Designing a minibinder against the M4 family metallopeptidase of Listeria seeligeri

The binder covers a mostly helical surface of this metallopeptidase, where aliphatic and aromatic side chains lie among charged ones, with several loops alongside. The binder has 84 residues, forming three helices and a phenylalanine-rich tail.

Target sequence: GEVYDYYKNIHQQESLDGRGGDINSFVNYGVDCNNAYWDGEVIIFGDGDKKNYKPFSGAKDIVAHELTHAVIQYSAKLDYQGQSGALNESFADIFGYFIAPNNWLIGEDVCIRGVKDEMVRSIKEPDKYNQAAHMDEYASLSITEDDDWGGIHYNSGIPNKAAYNTIVKIGKKKAERVYFRALFYYLTSQSQFIDAKNALHQAAKDLYGEEVAGKIAEAWLD

Starting binder: MSISERLEELEDLMDGDDMARLFEIIDRMMQLFEADFDLADSDDDDDDEEIREEIEARYEEIRQELIELVDELSENFGGFFFFF

Predicted complex (target, then binder):
């Protein structure tokens, strides 16, 4: 149950121009930052450098992200692999946004030096932050830890983009209610993206009627 | 990191009172949504608006408790945890 042996140290030396070529590709698909942790105010990186990062809403969205994994375990129990795993990650990001709404970025506010593309995800524009935004970009990776259980942190951009579209179409308050209801009542451990679309549609219909439900269907690009 | 390892780290950082609060939030949310479902399936709509307002108020109460738990964990959180 220890940390992954496959993790590689990612060094962003100040003398480098920040070119993200091979390192960015590698980070996108198989490596979580294994040396970062939250100390209650800042994220501390594995090089031991405790930077002057401020724990604001961005810190809360990280905590909400992690807590949501526990919520999922006691509700839908989404498997942590394949599309179900990408949904698991997506709901954690989305609930981070709902609980600590600041902007469409997850993890951005803990870094005083601005946005680090490798550490930050965007619900609005996942493809600008090294994630898939459409099924055409779905990464078909093995269901192994080395391949991020099927690329779940990359593929989670797809339902994240749909969530962004939902929020702009029906508003944050209604979207939050719809997402909570779908998670608690309709999603199951093997739910796929199509099942999530249908669950959110049904939850919206339950709460707000056919017009809102129709906007969910449009938000999911089907 | 597996989901089990991620949850295990979270449980190491939450005490038993925090876990009990989380379980209560989850249970109350499930009960709330079951009530929503029963109301949506009903043909009697005479007092539906007042009942819907009560359900919304309960939702907001539960939501606020979740936010408070997140805030407390954020302030008291120490230890190691993988970033998303």
């Amino acid at each position: 149950g220890e940390v992954y042996d496959y993790y590689k140290n990612i060094h962003q030396q100040e003398s480098l121009d920040g070119r993200g070529g091979d390192i960015n590709s590698f980070v996108n698909y198989g490596v979580d930052c294994n040396n970062a942790y939250w100390d209650g105010e800042v994220i501390i990186f594995g090089d031991g450098d405790k930077k002057n990062y401020k724990p604001f809403s961005g810190a809360k969205d990280i905590v909400a992200h992690e807590l949501t994994h526990a919520v999922i375990q006691y509700s839908a129990k989404l498997d942590y692999q394949g599309q179900s795993g990408a949904l698991n990650e997506s709901f954690a990001d989305i609930f981070g946004y709902f609980i600590a709404p600041n902007n469409w970025l997850i993890g951005e506010d803990v870094c005083i030096r601005g946005v680090k593309d490798e550490m930050v995800r965007s619900i609005k524009e996942p493809d600008k932050y090294n994630q898939a935004a459409h099924m055409d970009e779905y990464a078909s990776l093995s269901i192994t830890e080395d391949d991020d259980w099927g690329g779940i942190h990359y593929n989670s951009g797809i339902p994240n983009k749909a969530a962004y579209n939902t929020i702009v179409k029906i508003g944050k308050k209604k979207a939050e209610r719809v997402y909570f209801r779908a998670l608690f009542y309709y999603l199951t451990s093997q739910s796929q993206f199509i099942d999530a679309k249908n669950a959110l549609h049904q939850a919206a219909k339950d709460l707000y009627g056919e017009e809102v439900a129709g906007k969910i269907a449009e938000a999911w690009l089907d | 990191m597996s989901i089990s390892e991620r949850l295990e780290e979270l449980e190491d950082l939450m005490d038993g009172d925090d876990m009990a609060r989380l379980f209560e939030i989850i249970d109350r949310m499930m009960q709330l949504f079951e009530a929503d479902f029963d109301l949506a399936d009903s043909d009697d709509d005479d007092d539906d608006e007042e009942i819907r307002e009560e359900i919304e108020a309960r939702y907001e109460e539960i939501r606020q408790e979740l936010i408070e738990l997140v805030d407390e964990l954020s302030e008291n959180f120490g230890g190691f945890f993988f970033f998303f």

Every structure here, and every gain, loss or tie, is computed rather than measured. Each variant is compared with the parent sequence, meaning the best design so far. Residues belong to the binder unless marked as the target's.

Variant 1. In L66F+F83W, L66 of helix 3 rests on target I99 and F180, while F83 in the tail grazes target E66. The pair likely makes a looser binder than the parent sequence. F66 trades target F180 for L67, W83 reaches target H153, and the binder shifts, losing contacts from helices 1 and 2. The added bulk may unseat those helices.

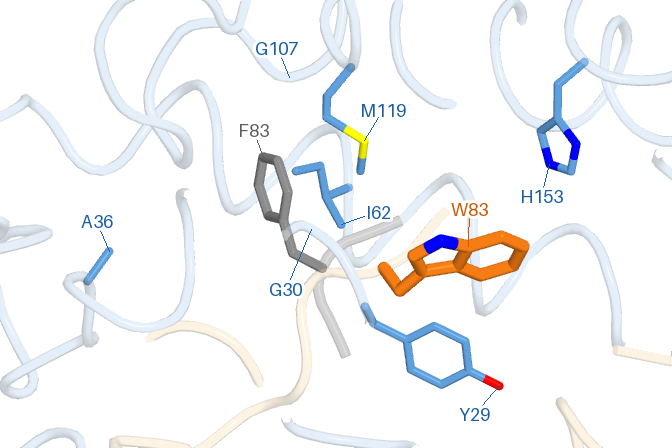
F83W near target M119 and H153, with the old side chain gray, the new one orange and target residues blue. Throughout, dashed lines are the polar contacts of just the one model drawn; a bond that most other predictions lack is treated as absent in the text.

Variant 2. E11Y+F80I changes E11 of helix 1, which brushes target Y74, and F80 in the tail, which has no lasting partner. With these swaps, binding would probably be improved, and both are carried forward. Y11 lies against target A70, and I80 lightly meets target C33, A36, I43 and F56. Extra nonpolar contact could explain the gain, though neither swap is tested alone.

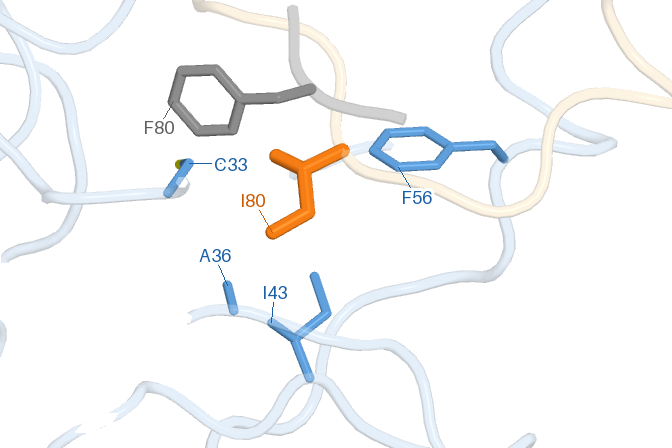
F80I near target C33, A36, I43 and F56, with the old binder laid onto the new pose.

Variant 3. E9Y+Y59R alters E9, which makes no regular contact, and Y59 of helix 3, which hydrogen-bonds to target E176 and lies against target R177 and F180. From what the model says, the pair likely diminishes binding greatly. No reliable pose emerges. An arginine beside target R177 may bring repulsion while giving up the ring's packing.

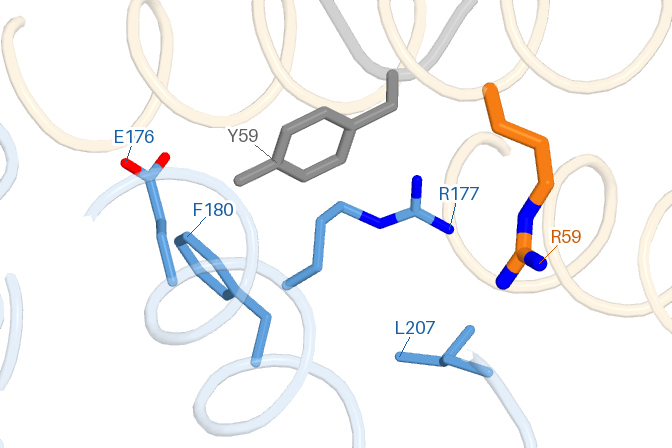
Y59R laid onto the parent's pose, near target E176, R177 and F180.

Variant 4. L10I+L69K replaces leucines in helices 1 and 3 that both touch target L67, with L10 also meeting target E66. Predicted affinity goes down sharply. The binder cannot be placed with confidence, plausibly because lysine puts a charge against a nonpolar side chain, though branching at position 10 could also matter.

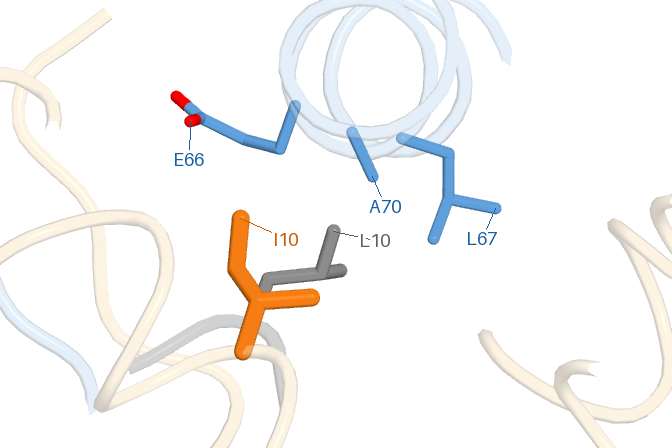
L10I beside target E66, L67 and A70.

Variant 5. F23D+D36I acts on helix 2, where F23 leans on target Y74 and D36 forms a salt bridge with target R177. Computed affinity falls far below that of the parent sequence. The pose becomes uncertain, perhaps because an aromatic contact and a charge pair disappear together.

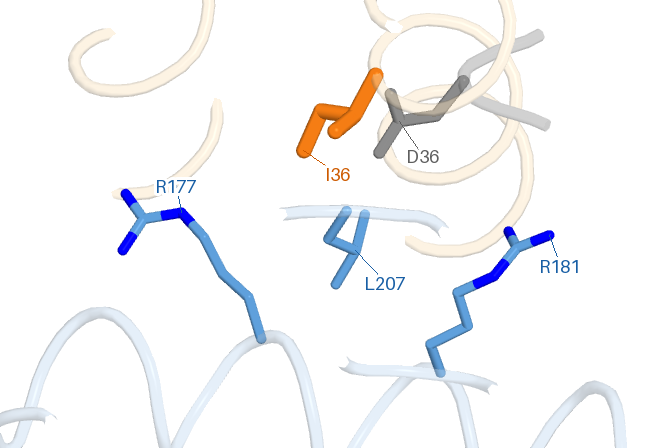
D36I beside target R177, R181 and L207.

Variant 6. In L10F+L66N, the outgoing L10 touches target E66 and L67, and L66 touches target I99. These swaps likely make a much looser binder. No dependable pose is found. Asparagine probably suits the nonpolar patch poorly, and phenylalanine may crowd helix 1.

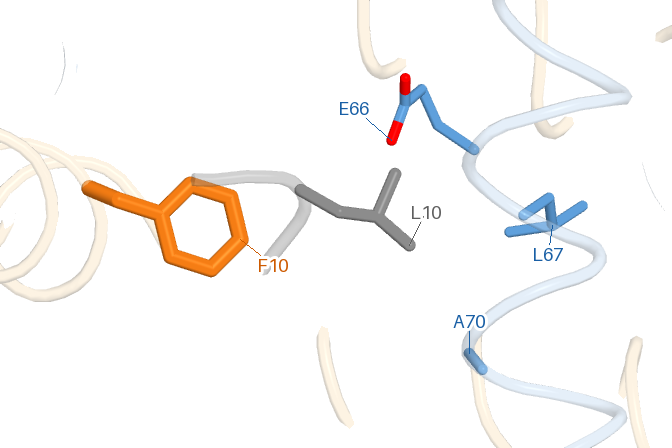
L10F laid onto the parent's pose, near target E66, L67 and A70.

Variant 7. V70A+S74I changes neighbors on helix 3: V70 nestles among target K60, V63, A64 and I99, while S74 skims target F56, S57, A59, K60 and V63. Binding would probably be severely compromised. There is no trustworthy pose to inspect, but shrinking one side chain and enlarging another a turn away may spoil the helix's fit.

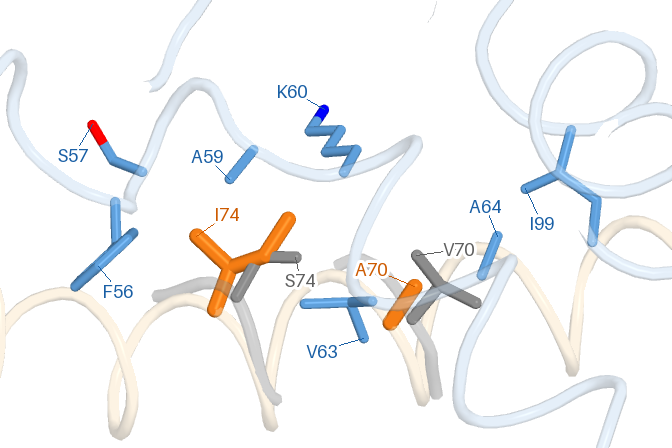
V70A+S74I laid onto the parent's pose, near target K60, V63, A64 and I99.

Variant 8. I26V+G79V alters I26 of helix 2, which sits against target V71, Y74 and F184, and G79, a tail residue without a stable contact. According to the model, this likely diminishes binding greatly. V26 loses target Y74, V79 meets target I43, and the pose moves, costing R6 its hydrogen bond to target Y80. Shorter reach at 26 or a stiffer tail could be responsible.

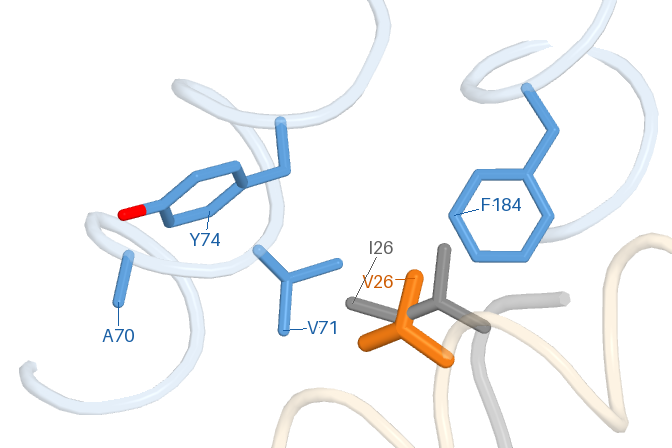
I26V among target V71, Y74 and F184.

Variant 9. F33Q+Y59R+V70A combines three swaps. F33 of helix 2 covers target F180, R181 and F184, Y59 bonds to target E176, and V70 sits by target V63 and I99. Predicted affinity goes down steeply, leaving no convincing pose. Y59R is shared with variant 3, which makes it a suspect, but the three effects cannot be separated.

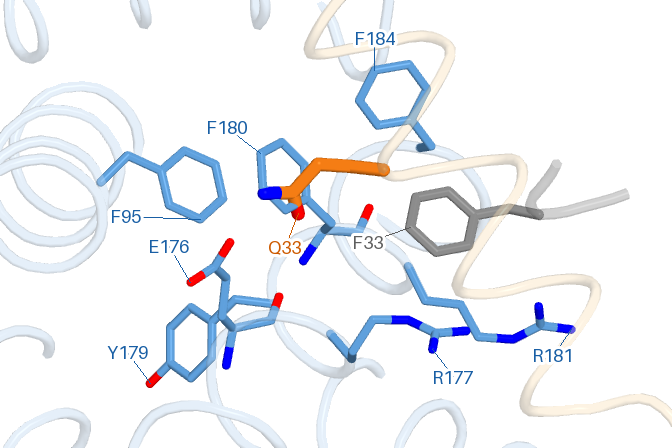
F33Q laid onto the parent's pose, near target F180, R181 and F184.

Variant 10. I26F+D36I+G79R replaces I26 against target V71, Y74 and F184, D36 in its bridge to target R177, and the unengaged G79. Expected affinity falls a long way. The model cannot settle on a placement. The lost salt bridge, as in variant 5, or crowding at 26 may contribute.

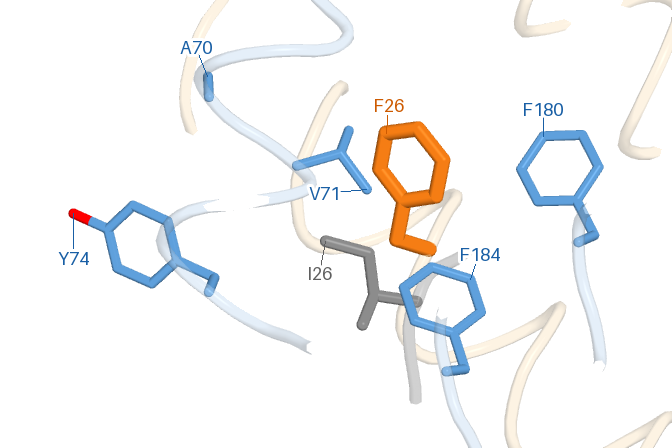
I26F among target V71, Y74, F180 and F184.

Variant 11. In M30Y+F33R+F84Y, M30 of helix 2 and F33 share target F184, while the terminal F84 tucks among target I62, H65, I106, G107 and R121. The trio likely makes a far looser binder. Y30 and R33 hydrogen-bond to the backbones of target Y74 and F184, respectively, but Y84 packs only against target H65. The binder also shifts, and M1 loses its backbone bonds to target E145 and W149. The losses at both chain ends seem to outweigh the new bonds.

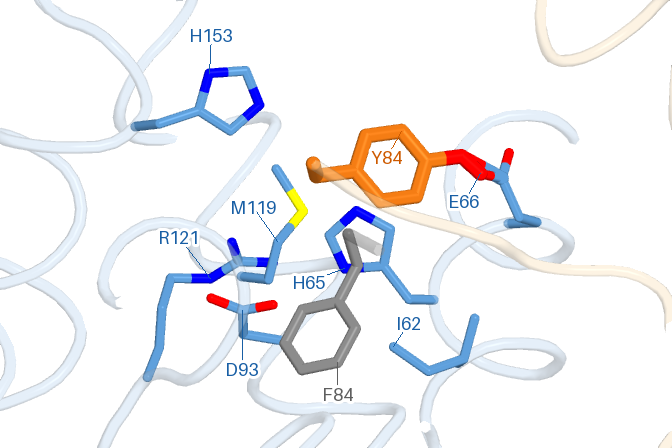
F84Y near target I62, H65, R121 and H153.

Variant 12. F33V+V70A trims F33, over target F180, R181 and F184, and V70, among target K60, V63, A64 and I99. Binding would probably be about unchanged, and the parent sequence stays. In a shifted pose, V33 meets target F180, F184 and Y185, A70 makes only glancing contacts, and L73 gains target L67. Apparently neither larger side chain is essential, so V70A alone may not explain variants 7 and 9.

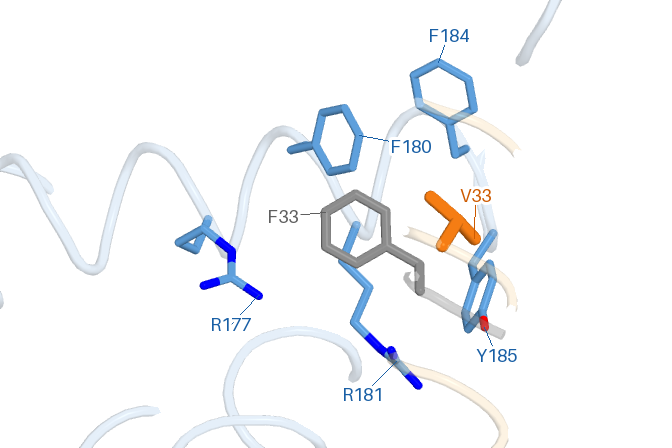
F33V near target F180, R181, F184 and Y185.

Variant 13. Y59I+F82E replaces Y59, against target E176, R177 and F180, and the tail's F82, against target C33. From what the model says, this likely weakens binding greatly. No credible pose remains. Isoleucine, like arginine, lacks tyrosine's ring and hydroxyl, which may matter here, although the new charge in the tail could also hurt.

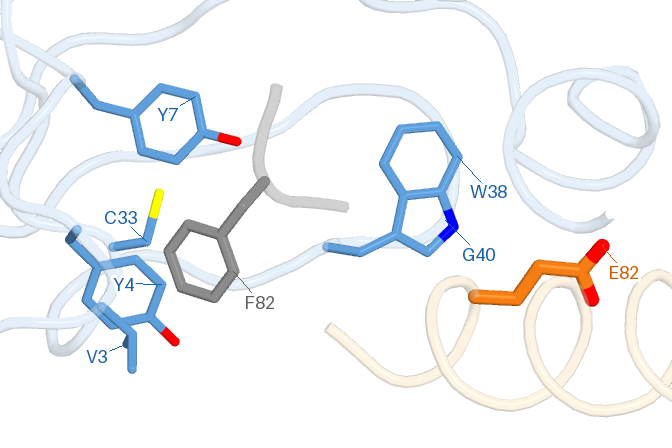
F82E laid onto the parent's pose, near target Y7, C33 and W38.

Variant 14. M30K+L66E puts charges where M30 touches target F184 and L66 touches target I99. Predicted affinity goes down heavily, and the binder's position is unresolved. Glutamate against isoleucine is a likely cost, consistent with the result for asparagine at 66.

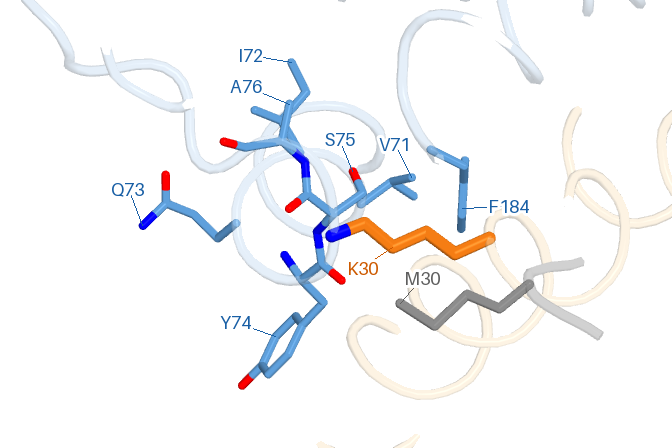
M30K laid onto the parent's pose, near target Y74, S75 and F184.

Variant 15. M30R+F33M changes M30, on target F184, and F33, on target F180, R181 and F184. Computed affinity rises, and both swaps join the parent sequence. As the pose adjusts, R30 keeps target F184 and hydrogen-bonds to the backbone of target Y74, while M33 retains target F180 and R181. Arginine may suit this spot because its stem packs while its tip bonds, though M33 could share the credit.

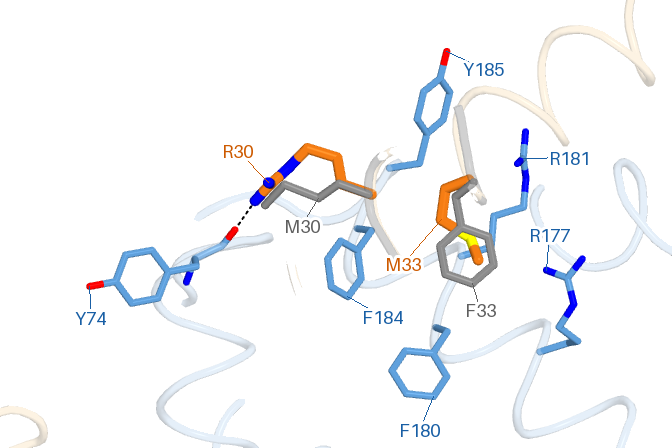
M30R+F33M near target Y74, F180, R181 and F184.

Variant 16. L7I+Y59R alters L7 of helix 1, which lies on target H69, A70 and Q73, and Y59, the partner of target E176. The pair likely makes a much looser binder. As in every variant that replaces Y59, no reliable pose appears, which points to the tyrosine and leaves the effect of L7I unknown.

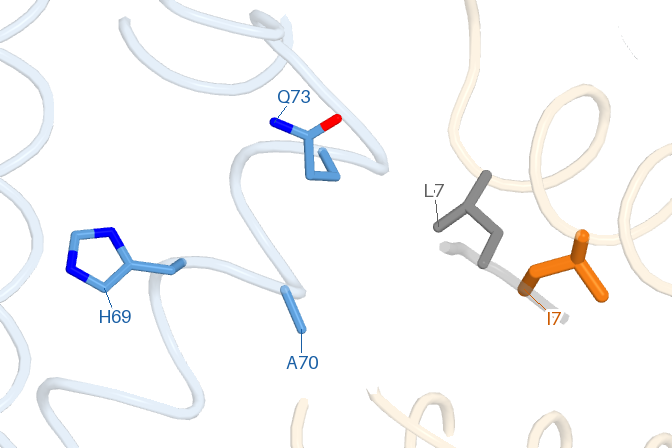
L7I beside target H69, A70 and Q73.

Variant 17. In R63F+S74I, R63 of helix 3 forms a salt bridge with target E176 and bonds to the backbone of target F98, while S74 touches target K60. Binding would probably be compromised. F63 packs among target F95, F98, I99, E176 and F180, and I74 adds target V63, but the binder shifts and Y59 loses its hydrogen bond to target E176. The added packing apparently does not repay the lost polar bonds.

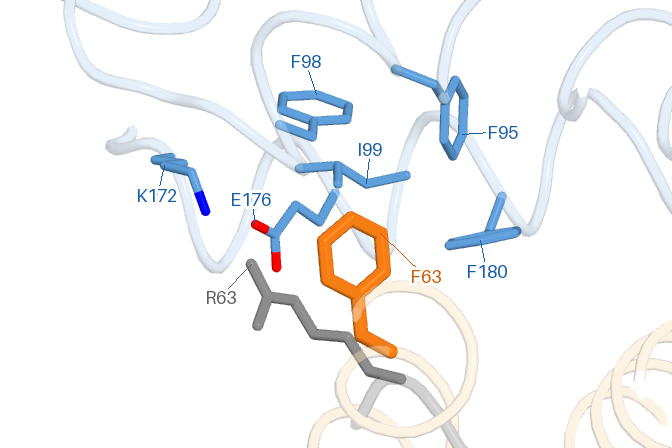
R63F among target F95, F98, I99, E176 and F180.

Variant 18. M33Q+F37M+F77N changes M33, on target F180 and R181, F37 of the same helix, on target R181 and Y185, and the loop residue F77, which grazes target V63. According to the model, this likely enhances binding, and all three swaps are kept. Q33 adds a hydrogen bond to target R181, M37 holds target Y185, and N77 has no steady partner. In the shifted pose, F81 gains target I43 and F84 gains target G107. The new bond or the reseated tail may explain the gain.

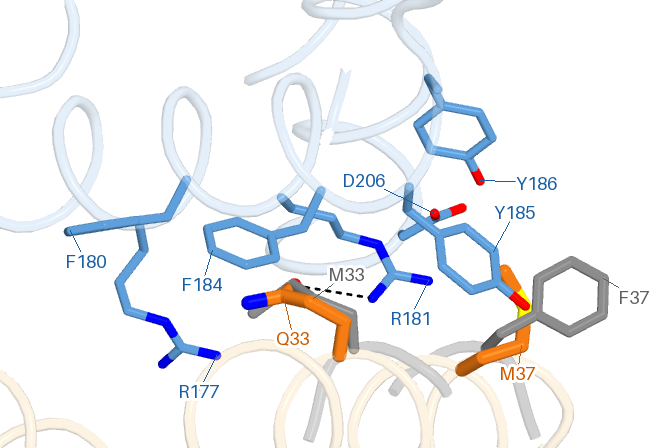
M33Q+F37M near target F180, R181, F184 and Y185.

Variant 18 is the best design overall, and is predicted to bind far better than the start. It carries E11Y+M30R+F33Q+F37M+F77N+F80I.

Final binder: MSISERLEELYDLMDGDDMARLFEIIDRMRQLQEADMDLADSDDDDDDEEIREEIEARYEEIRQELIELVDELSENNGGIFFFF

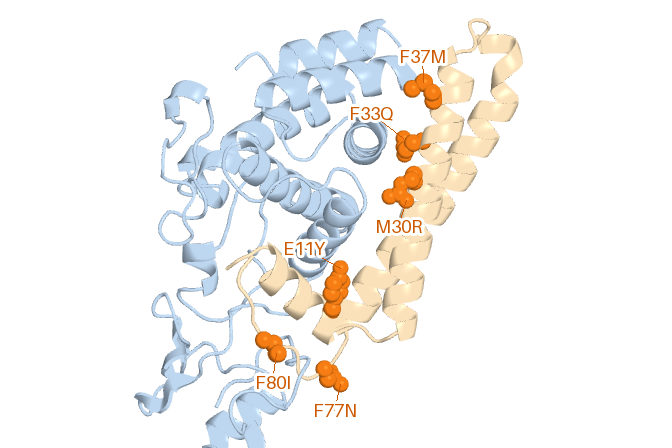
The final complex, with the target pale blue, the binder pale orange and side chains that differ from the start as orange spheres.

What does this target want? Because the swaps come in groups, lessons about single positions are inferences. The predictions favor a nonpolar face of well-fitted side chains: L7, L10 and L69 along the target helix bearing L67 and A70, F23 and I26 at target Y74, and L66 at target I99. Beside it they favor Y59 and R63 bonded to target E176, and D36 paired with target R177. In the tail, they favor keeping F84 packed near target H65.

There is more freedom at positions 11 and 80, where tyrosine and isoleucine are favored together, and at 30 and 33, where arginine and glutamine can both pack and hydrogen-bond. Position 33 also accepts methionine or valine in the combinations tried. The predictions disfavor variants that replace Y59, remove the salt bridges of D36 or R63, resize I26 or L66, or put polar side chains at 23, 66 or 69. More nonpolar contact is not favored when it comes at the cost of the bonds to target E176.